Q: A loop histidine of the target, a ThuA domain-containing protein from Alphaproteobacteria, lies among the side chains of a 70-residue minibinder.

Target: MSILLIQSHYQDPFGMSPPAFAEATAQGKLITVREMELTEAHFAAASGLITTTHLDQVGFLRYAPAVASLLDRGGRWIFNGHMLRPILPELGAYIPMPQPKRADFVQVRQFDHPVFTGIDQRMLETNRGVAGFYGRGHNPMPSGAVAINTLGPAAVPVDWIWARPAGGEILSHAGNEFWGCGDDPDIKKQLAGRVIAWLAGDLNR

Starting binder: MSLREEVIKLSEELGISPDVVDSYEGSLDVEDEEALKKALKRVIKKGYPKRFKKAFKRLLRKYEEEEEEE

Predicted structure:
């Protein structure tokens, strides 16, 4: 089974896909489908799912049963963005930080998840000198989820991992695709590679 | 209400993350309204779903008319 990447970007201001995604595509591990061309068969053939911040979440509601089925089979989903139309009953709507200041964007690693292990989270705090690009709030944690990275002294769980009781796992990032954050190209390359590896089941921790 | 606040509100009503206007929310800080207007013009021109395009176009026109009156 493969990883399904839903392409929601109609214009890509950042240019090319990461090399790890291109390599996974060449190996038949990653299948990219434009959002308007999605079918239920694409989900049925997949064991991993990537959605990006540009997802049309109103239009995505019709795939809720397909996403639930992917997870029921033990699949893994990386969600990037503000959760605005939660498609599972355990998920909730995005909560922004009220009037965040620079100190509210300091990142703290709470759990050493294999996607992030060894990555200095402080290197993700700014993008071109601007704080807050990584995230400015959180998607509510379902019961039993574990915070991976938090923002500021309020420990806002910008990233979490949830082992769904009915099956599967969701890694939620409440912002732009996290493998594009920060200014360090080696960190971006590592994160993109780990996204593929985790969704393929190659990171077994 | 600022243009950024209106973009966020409209994005949430439409069901799309506010980052749809630009891929770097931080680079569209509240202090850089001109960058936000350029991002809106890109969304309007570059083929997001028609309902997003119509909504953001209406918002941009409203804001530009208010600036001309000042």
């Amino acid at each position: 089974m493969s990883i399904l990447l839903i392409q929601s970007h109609y214009q890509d201001p950042f240019g090319m896909s990461p090399p790890a995604f291109a390599e996974a595509t060449a190996q038949g591990k990653l299948i990219t489908v434009r959002e308007m061309e999605l079918t239920e068969a694409h989900f049925a053939a997949a064991s991993g799912l990537i959605t990006t911040t540009h997802l049309d979440q109103v239009g995505f509601l019709r795939y809720a049963p397909a996403v639930a089925s992917l997870l029921d089979r033990g699949g893994r989903w990386i969600f990037n963005g503000h959760m605005l139309r939660p498609i599972l009953p355990e998920l909730g709507a995005y909560i922004p930080m009220p009037q965040p200041k620079r100190a509210d964007f300091v990142q703290v690693r709470q759990f050493d998840h294999p996607v992030f292990t060894g990555i200095d989270q402080r290197m993700l705090e700014t993008n071109r000198g601007v704080a807050g690009f990584y995230g400015r709030g959180h998607n509510p944690m379902p019961s039993g989820a574990v915070a991976i990275n938090t923002l500021g002294p309020a420990a806002v769980p910008v990233d979490w991992i949830w082992a769904r009781p009915a099956g599967g796992e969701i890694l939620s990032h409440a912002g732009n695709e996290f493998w594009g954050c920060g200014d360090d190209p080696d960190i971006k390359k590592q994160l993109a590679g780990r996204v593929i590896a985790w969704l393929a089941g190659d990171l077994n921790r | 209400m600022s243009l950024r606040e209106e973009v966020i509100k409209l994005s949430e009503e439409l069901g799309i993350s506010p980052d749809v206007v630009d891929s770097y929310e931080g680079s569209l800080d509240v202090e850089d309204e001109e960058a936000l207007k350029k991002a809106l013009k890109r969304v309007i021109k570059k083929g997001y779903p028609k309902r997003f395009k119509k909504a953001f176009k209406r918002l941009l026109r409203k804001y530009e008319e208010e600036e001309e009156e000042e």

How do they meet?

A: That histidine, His54, is flanked by the binder's Ile16, Val20 and Tyr48. Binder Ser17 hydrogen-bonds to target Thr53 and His82, while binder Arg51 forms a salt bridge with target Asp56. All structures and binding outcomes here are predicted, not measured.

Q: With the starting binder as the template, does changing Ser17 to Pro and Asp19 to Thr improve or worsen binding?

A: It worsens predicted binding, and no reliable pose emerges. Proline lacks the hydrogen-bond donors that serine offers target Thr53 and His82, a plausible cause, though the lightly engaged Asp19 changes too.

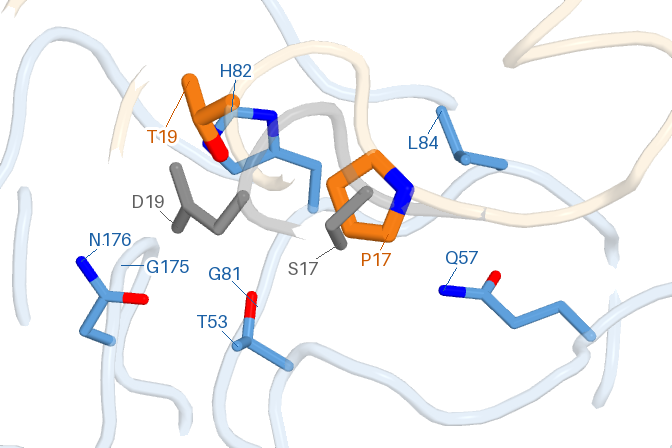
Ser17 to Pro and Asp19 to Thr, with old side chains gray, new ones orange, and target residues, including Thr53 and His82, blue. Throughout, dashed lines are the polar contacts of just the one model drawn; the text counts only contacts that most of the models share.

Q: Give a verdict on Glu12 to Asp with Asp29 to Arg: tighter, looser or the same?

A: Looser, by prediction, with the binder's placement uncertain. Glu12 rests on target Leu84 and bonds through its backbone to target Arg85, while Asp29 only grazes target Val130. Shorter aspartate may lose that packing, but either replacement could be responsible.

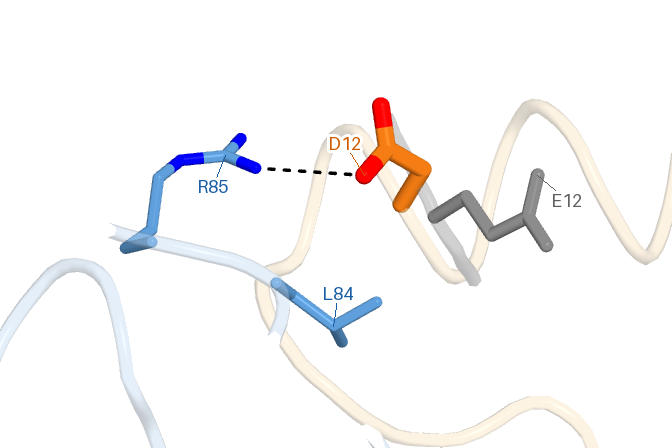
Glu12 to Asp beside target Leu84 and Arg85.

Q: Do Glu25 to Asp and Arg51 to Asn push affinity up or down?

A: Down, in a prediction that yields no convincing complex. Glu25 has no lasting partner, so the likelier cost is that neutral asparagine cannot keep the salt bridge to target Asp56.

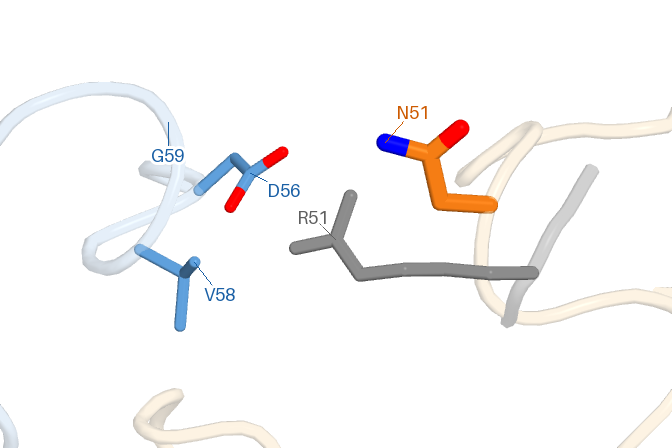
Arg51 to Asn, laid onto the template's pose, near target Asp56 and Val58.

Q: Does the Arg58 to Lys variant hold on as well as before?

A: Yes, about as well in the model, and the template stays unchanged. Neither side chain in the binder's fourth helix steadily engages the target, and the positive charge is preserved.

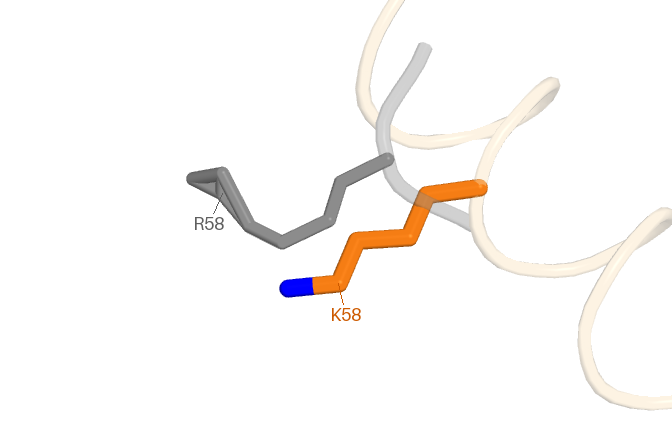
Arg58 to Lys, with no target residue close enough to draw.

Q: True or false: Glu13 to Asp with Ile16 to His binds less tightly than the template.

A: True, as computed, and the pose is unresolved. Glu13 bonds to target Arg85 through its backbone, which aspartate could also do. Suspicion falls more on putting polar histidine where hydrophobic isoleucine meets target His54.

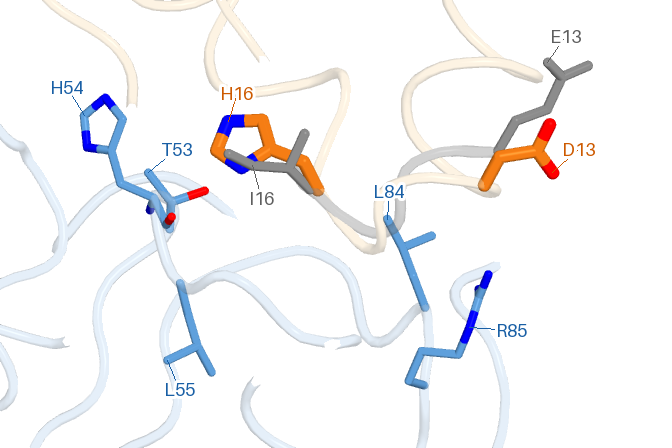
Ile16 to His and Glu13 to Asp near target His54, Leu84 and Arg85.

Q: Is Gly47 to Leu with Arg51 to Met likely to gain or lose affinity?

A: Likely to lose a great deal, with no dependable pose. Methionine has no charge to offer target Asp56, and leucine may crowd the spot where glycine skims target Tyr10.

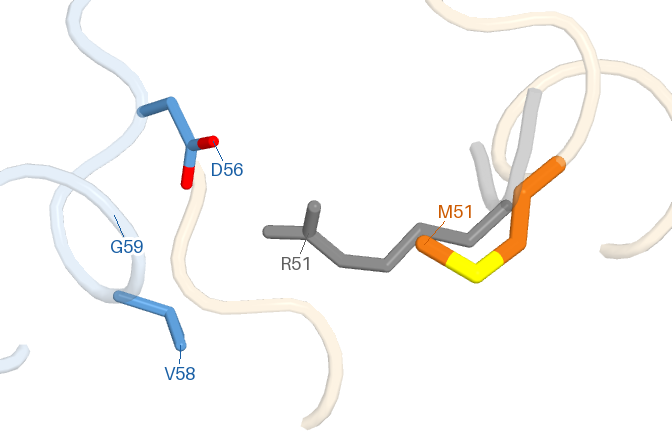
Arg51 to Met near target Asp56 and Val58.

Q: Does Pro18 to Ala improve or worsen binding?

A: It greatly improves predicted binding and becomes the template. Proline, opening the second helix, presses against target His82, whereas alanine only brushes it. The binder shifts: its Arg4 now bonds to the backbone of target Met97 and meets target Pro100, and its Ile8 reaches target Pro96. Removing the rigid ring may allow this better seating.

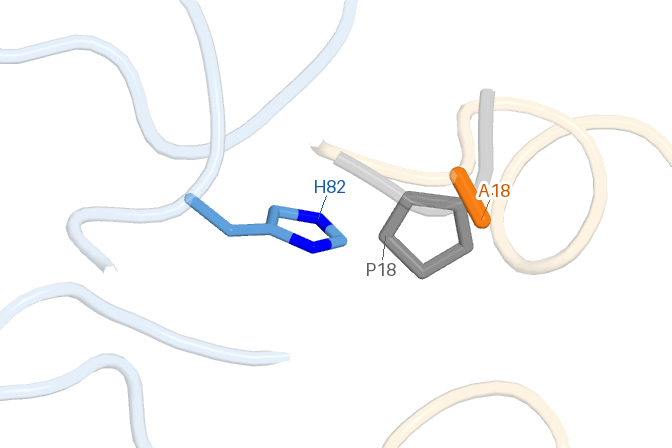
Pro18 to Ala beside target His82.

Q: Your verdict on Ile16 to His with Ser17 to Gly: tighter, looser or the same?

A: Much looser in the prediction, with no clear placement. Ile16 now only skims target His54, but Ser17 nestles against target Thr53 and His82 and bonds to their backbones. Glycine removes the hydroxyl and adds flexibility, though the histidine may also contribute.

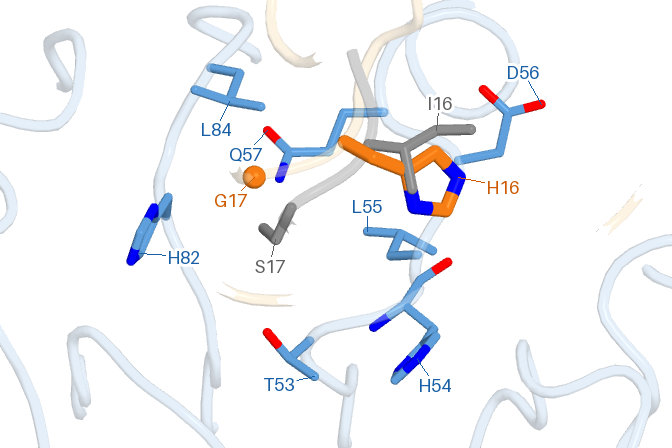
Ile16 to His and Ser17 to Gly near target Thr53, His54 and His82.

Q: Would Asp19 to Glu with Glu25 to Leu move affinity up or down?

A: Sharply down, as modelled, leaving the pose in doubt. Asp19 lightly touches target Thr53 and Asn176, and Glu25 has no steady partner. Longer glutamate might not fit, but these contacts explain little.

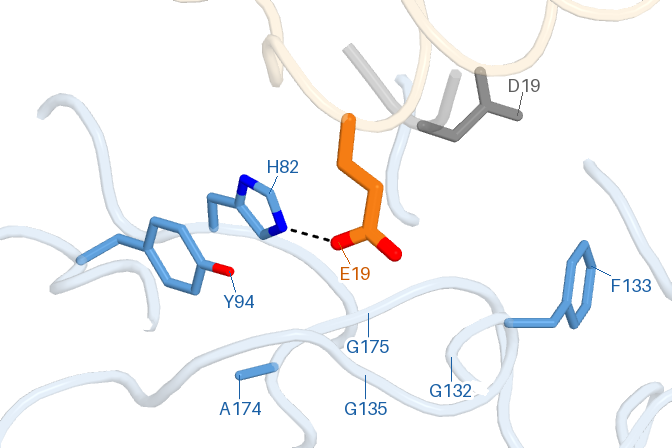
Asp19 to Glu near target His82, Phe133 and Gly175.

Q: Does the Tyr48 to Thr variant hold on as well as the template?

A: No, it is predicted to hold far less well. Tyrosine lies against target Tyr10 and His54 and hydrogen-bonds to the latter, while small threonine engages neither. The binder shifts and its Arg4 leaves target Pro100. A new salt bridge from its Asp22 to target Arg136 evidently cannot compensate.

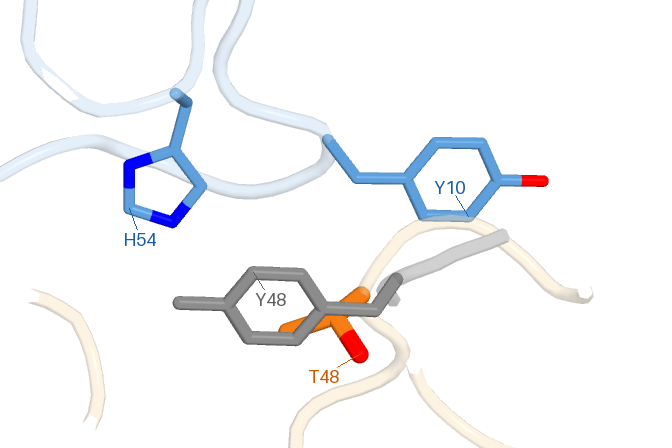
Tyr48 to Thr beside target Tyr10 and His54.

Q: True or false: Glu13 to Leu with Asp22 to Ser binds less tightly.

A: True, by a wide computed margin, and no trustworthy pose appears. Glu13 bonds through its backbone to target Arg85, and Asp22 grazes the region around target Phe133. Losing negative charge near target arginines may hurt, but the contacts give no firm explanation.

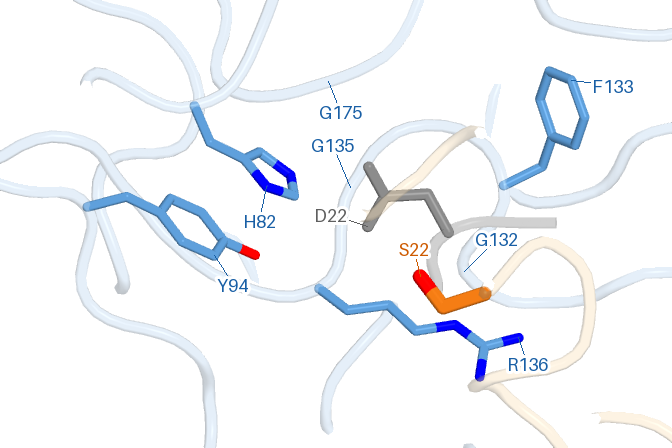
Asp22 to Ser, laid onto the template's pose, near target Phe133 and Arg136.

Q: Assess Lys46 to His with Pro49 to Lys: likely to gain or lose affinity?

A: Likely to gain, and both enter the template. Where Lys46 has no steady partner, histidine lies against target Gln11 and hydrogen-bonds to it. Lys49 trades proline's contact with target Tyr10 for a salt bridge to the acidic target Asp56. Either replacement could help. Elsewhere, binder Ser23 gains hydrogen bonds to target His54 and Asn176, and binder Tyr24 to the Gln11 backbone, while binder Ser17 loses its bond to target Thr53.

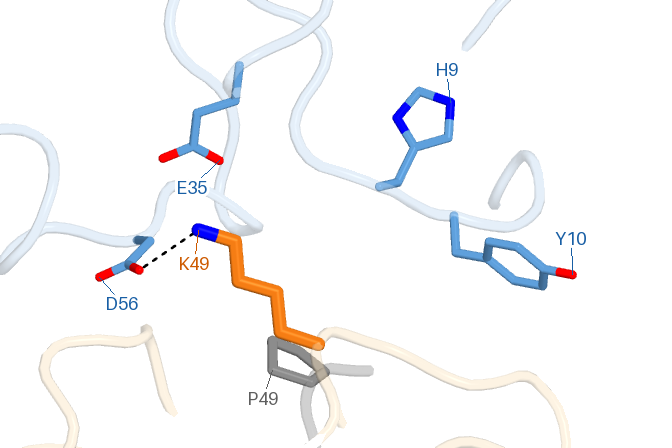
Pro49 to Lys near target Tyr10, Glu35 and Asp56.

Q: Does Tyr24 to Met improve or worsen binding?

A: It greatly worsens predicted binding. Tyrosine covers target Gln11 and Pro13 and bonds to the Gln11 backbone. Methionine, lacking the ring and hydroxyl, finds no stable contact. The binder moves, taking its Arg4 away from target Met97 and Pro100 and toward the like-charged target Arg136. This seems to outweigh new bonds from binder Asp19 and Asp22.

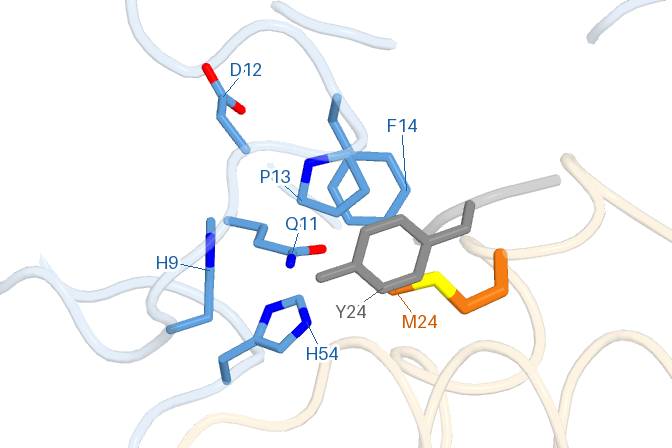
Tyr24 to Met near target Gln11, Asp12 and Pro13.

Q: And Ser27 to Gly with Lys50 to Pro: tighter, looser or the same?

A: Tighter, by prediction, so the template takes both. Neither original residue steadily contacts the target, nor does Pro50, and Gly27 merely brushes target Asn127 and Val130. Binder Arg4 and Leu36 even lose contact with target Phe133. The contacts do not explain the gain, which may come from backbone shape.

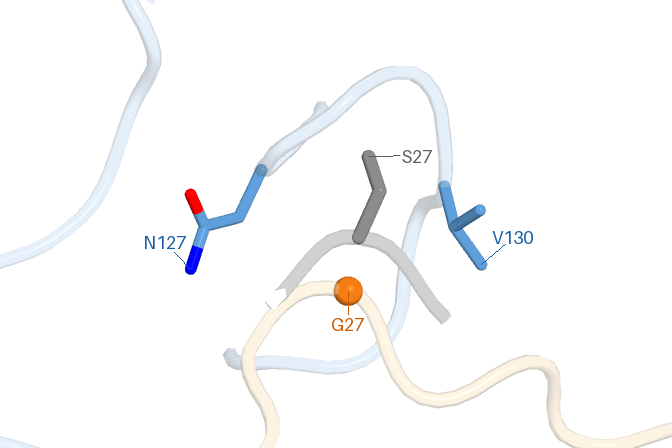
Ser27 to Gly near target Asn127 and Val130.

Q: Do Glu25 to Leu and Arg51 to Val send affinity up or down?

A: Far down in the model, without a credible pose. Glu25 now bonds through its backbone to target Arg128, and valine cannot replace arginine's salt bridge to target Asp56. The other Arg51 variants also suggest that the charge matters, though none changes it alone.

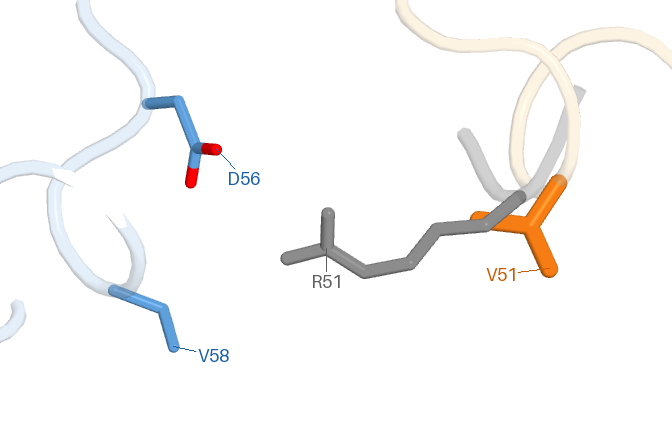
Arg51 to Val beside target Asp56 and Val58.

Q: With Tyr48 to Leu and Glu65 to Lys, does the binder hold on as well?

A: Yes, and even better, as computed, so both join the template. Leucine gives up tyrosine's contact with target His54, and position 65 has no steady partner either way. Binder Asp19 loses some contact with target Gly175 and Asn176 but bonds to target His82, while binder Asp22 engages target Phe133 and Arg136. Leucine may be tolerated better than threonine because it is more hydrophobic, or because this template depends less on the tyrosine. Neither replacement can take sole credit.

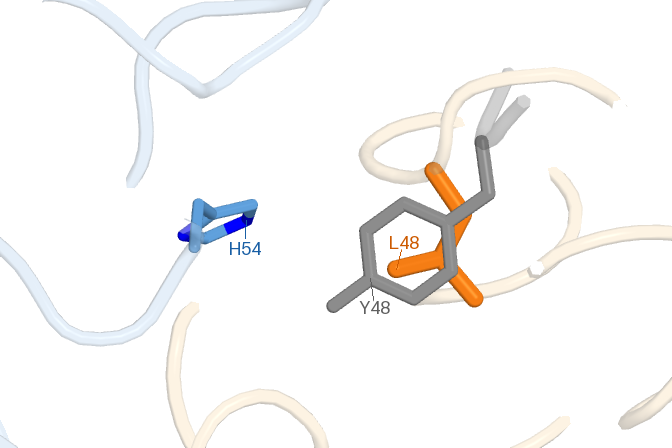
Tyr48 to Leu beside target His54.

Q: True or false: Gly15 to Glu with Leu28 to Glu binds less tightly.

A: True, far less tightly by prediction, and its position is uncertain. Gly15 and Leu28 make backbone hydrogen bonds to target Gln57 and Arg136, respectively. Glutamates may distort the loops presenting those backbones, especially where glycine permits an unusual turn.

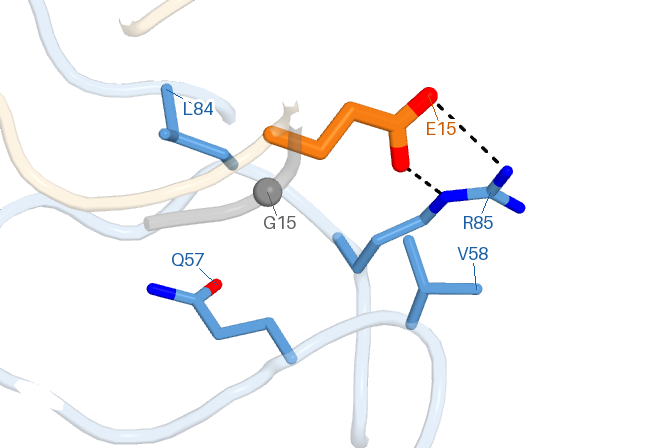
Gly15 to Glu near target Gln57, Val58 and Arg85.

Q: Is the Ser11 to Asn variant likely to gain or lose affinity?

A: Likely to lose heavily. Both side chains only graze target Leu84, so the local contact does not explain it, but the pose moves. Binder Ser17 and Val20 come off target Thr53, and binder Asp19 loses its backbone bond to target Asn176. New contacts from binder Gly47 and Pro50 apparently fall short.

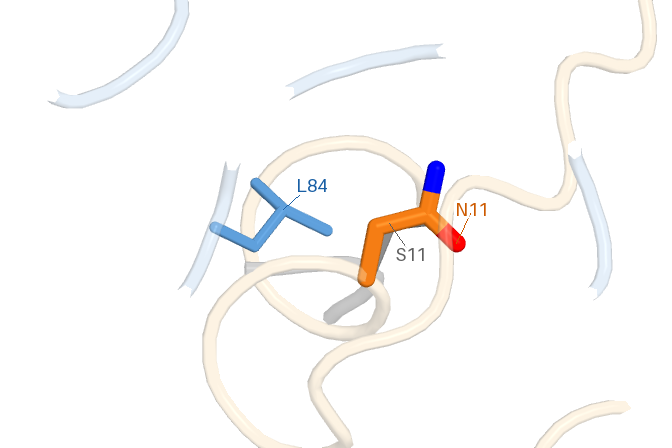
Ser11 to Asn beside target Leu84.

Q: Which design is best overall?

A: The template carrying Pro18 to Ala, Ser27 to Gly, Lys46 to His, Tyr48 to Leu, Pro49 to Lys, Lys50 to Pro and Glu65 to Lys. It is predicted to bind far better than the start, with a confidently modelled interface.

Sequence: MSLREEVIKLSEELGISADVVDSYEGGLDVEDEEALKKALKRVIKHGLKPRFKKAFKRLLRKYEKEEEEE

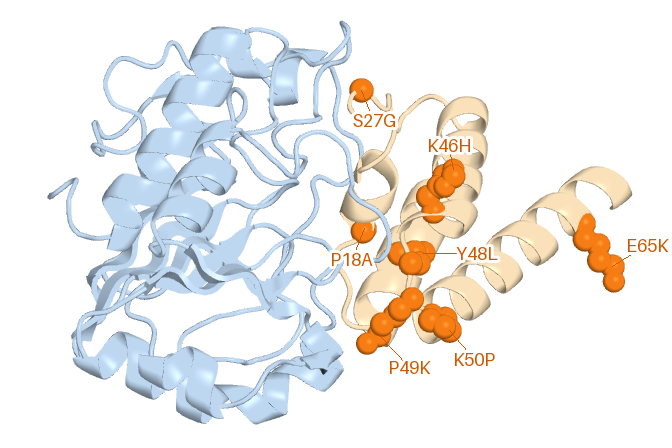
The final complex, with the target pale blue, the binder pale orange and side chains that differ from the start as orange spheres.

Q: What does this target want from a binder?

A: The predictions favor a compact stretch along target Thr53, His54, Gln57 and His82: glycine at 15, hydrophobic residues at 16 and 20, serine at 17 and, most clearly, alanine over proline at 18. They favor complementary charges, with binder Lys49 and Arg51 facing target Asp56, and binder Asp19 and Asp22 facing target Arg136. Hydrogen-bonding rings at 24 and 46 suit target Gln11, while binder Arg4 and Ile8 cover the target's proline-rich loop.

Single replacements argue against methionine at 24, asparagine at 11 and threonine at 48. Paired ones suggest, less certainly, that a design should avoid removing the charge at 51 or disturbing positions 15 to 17.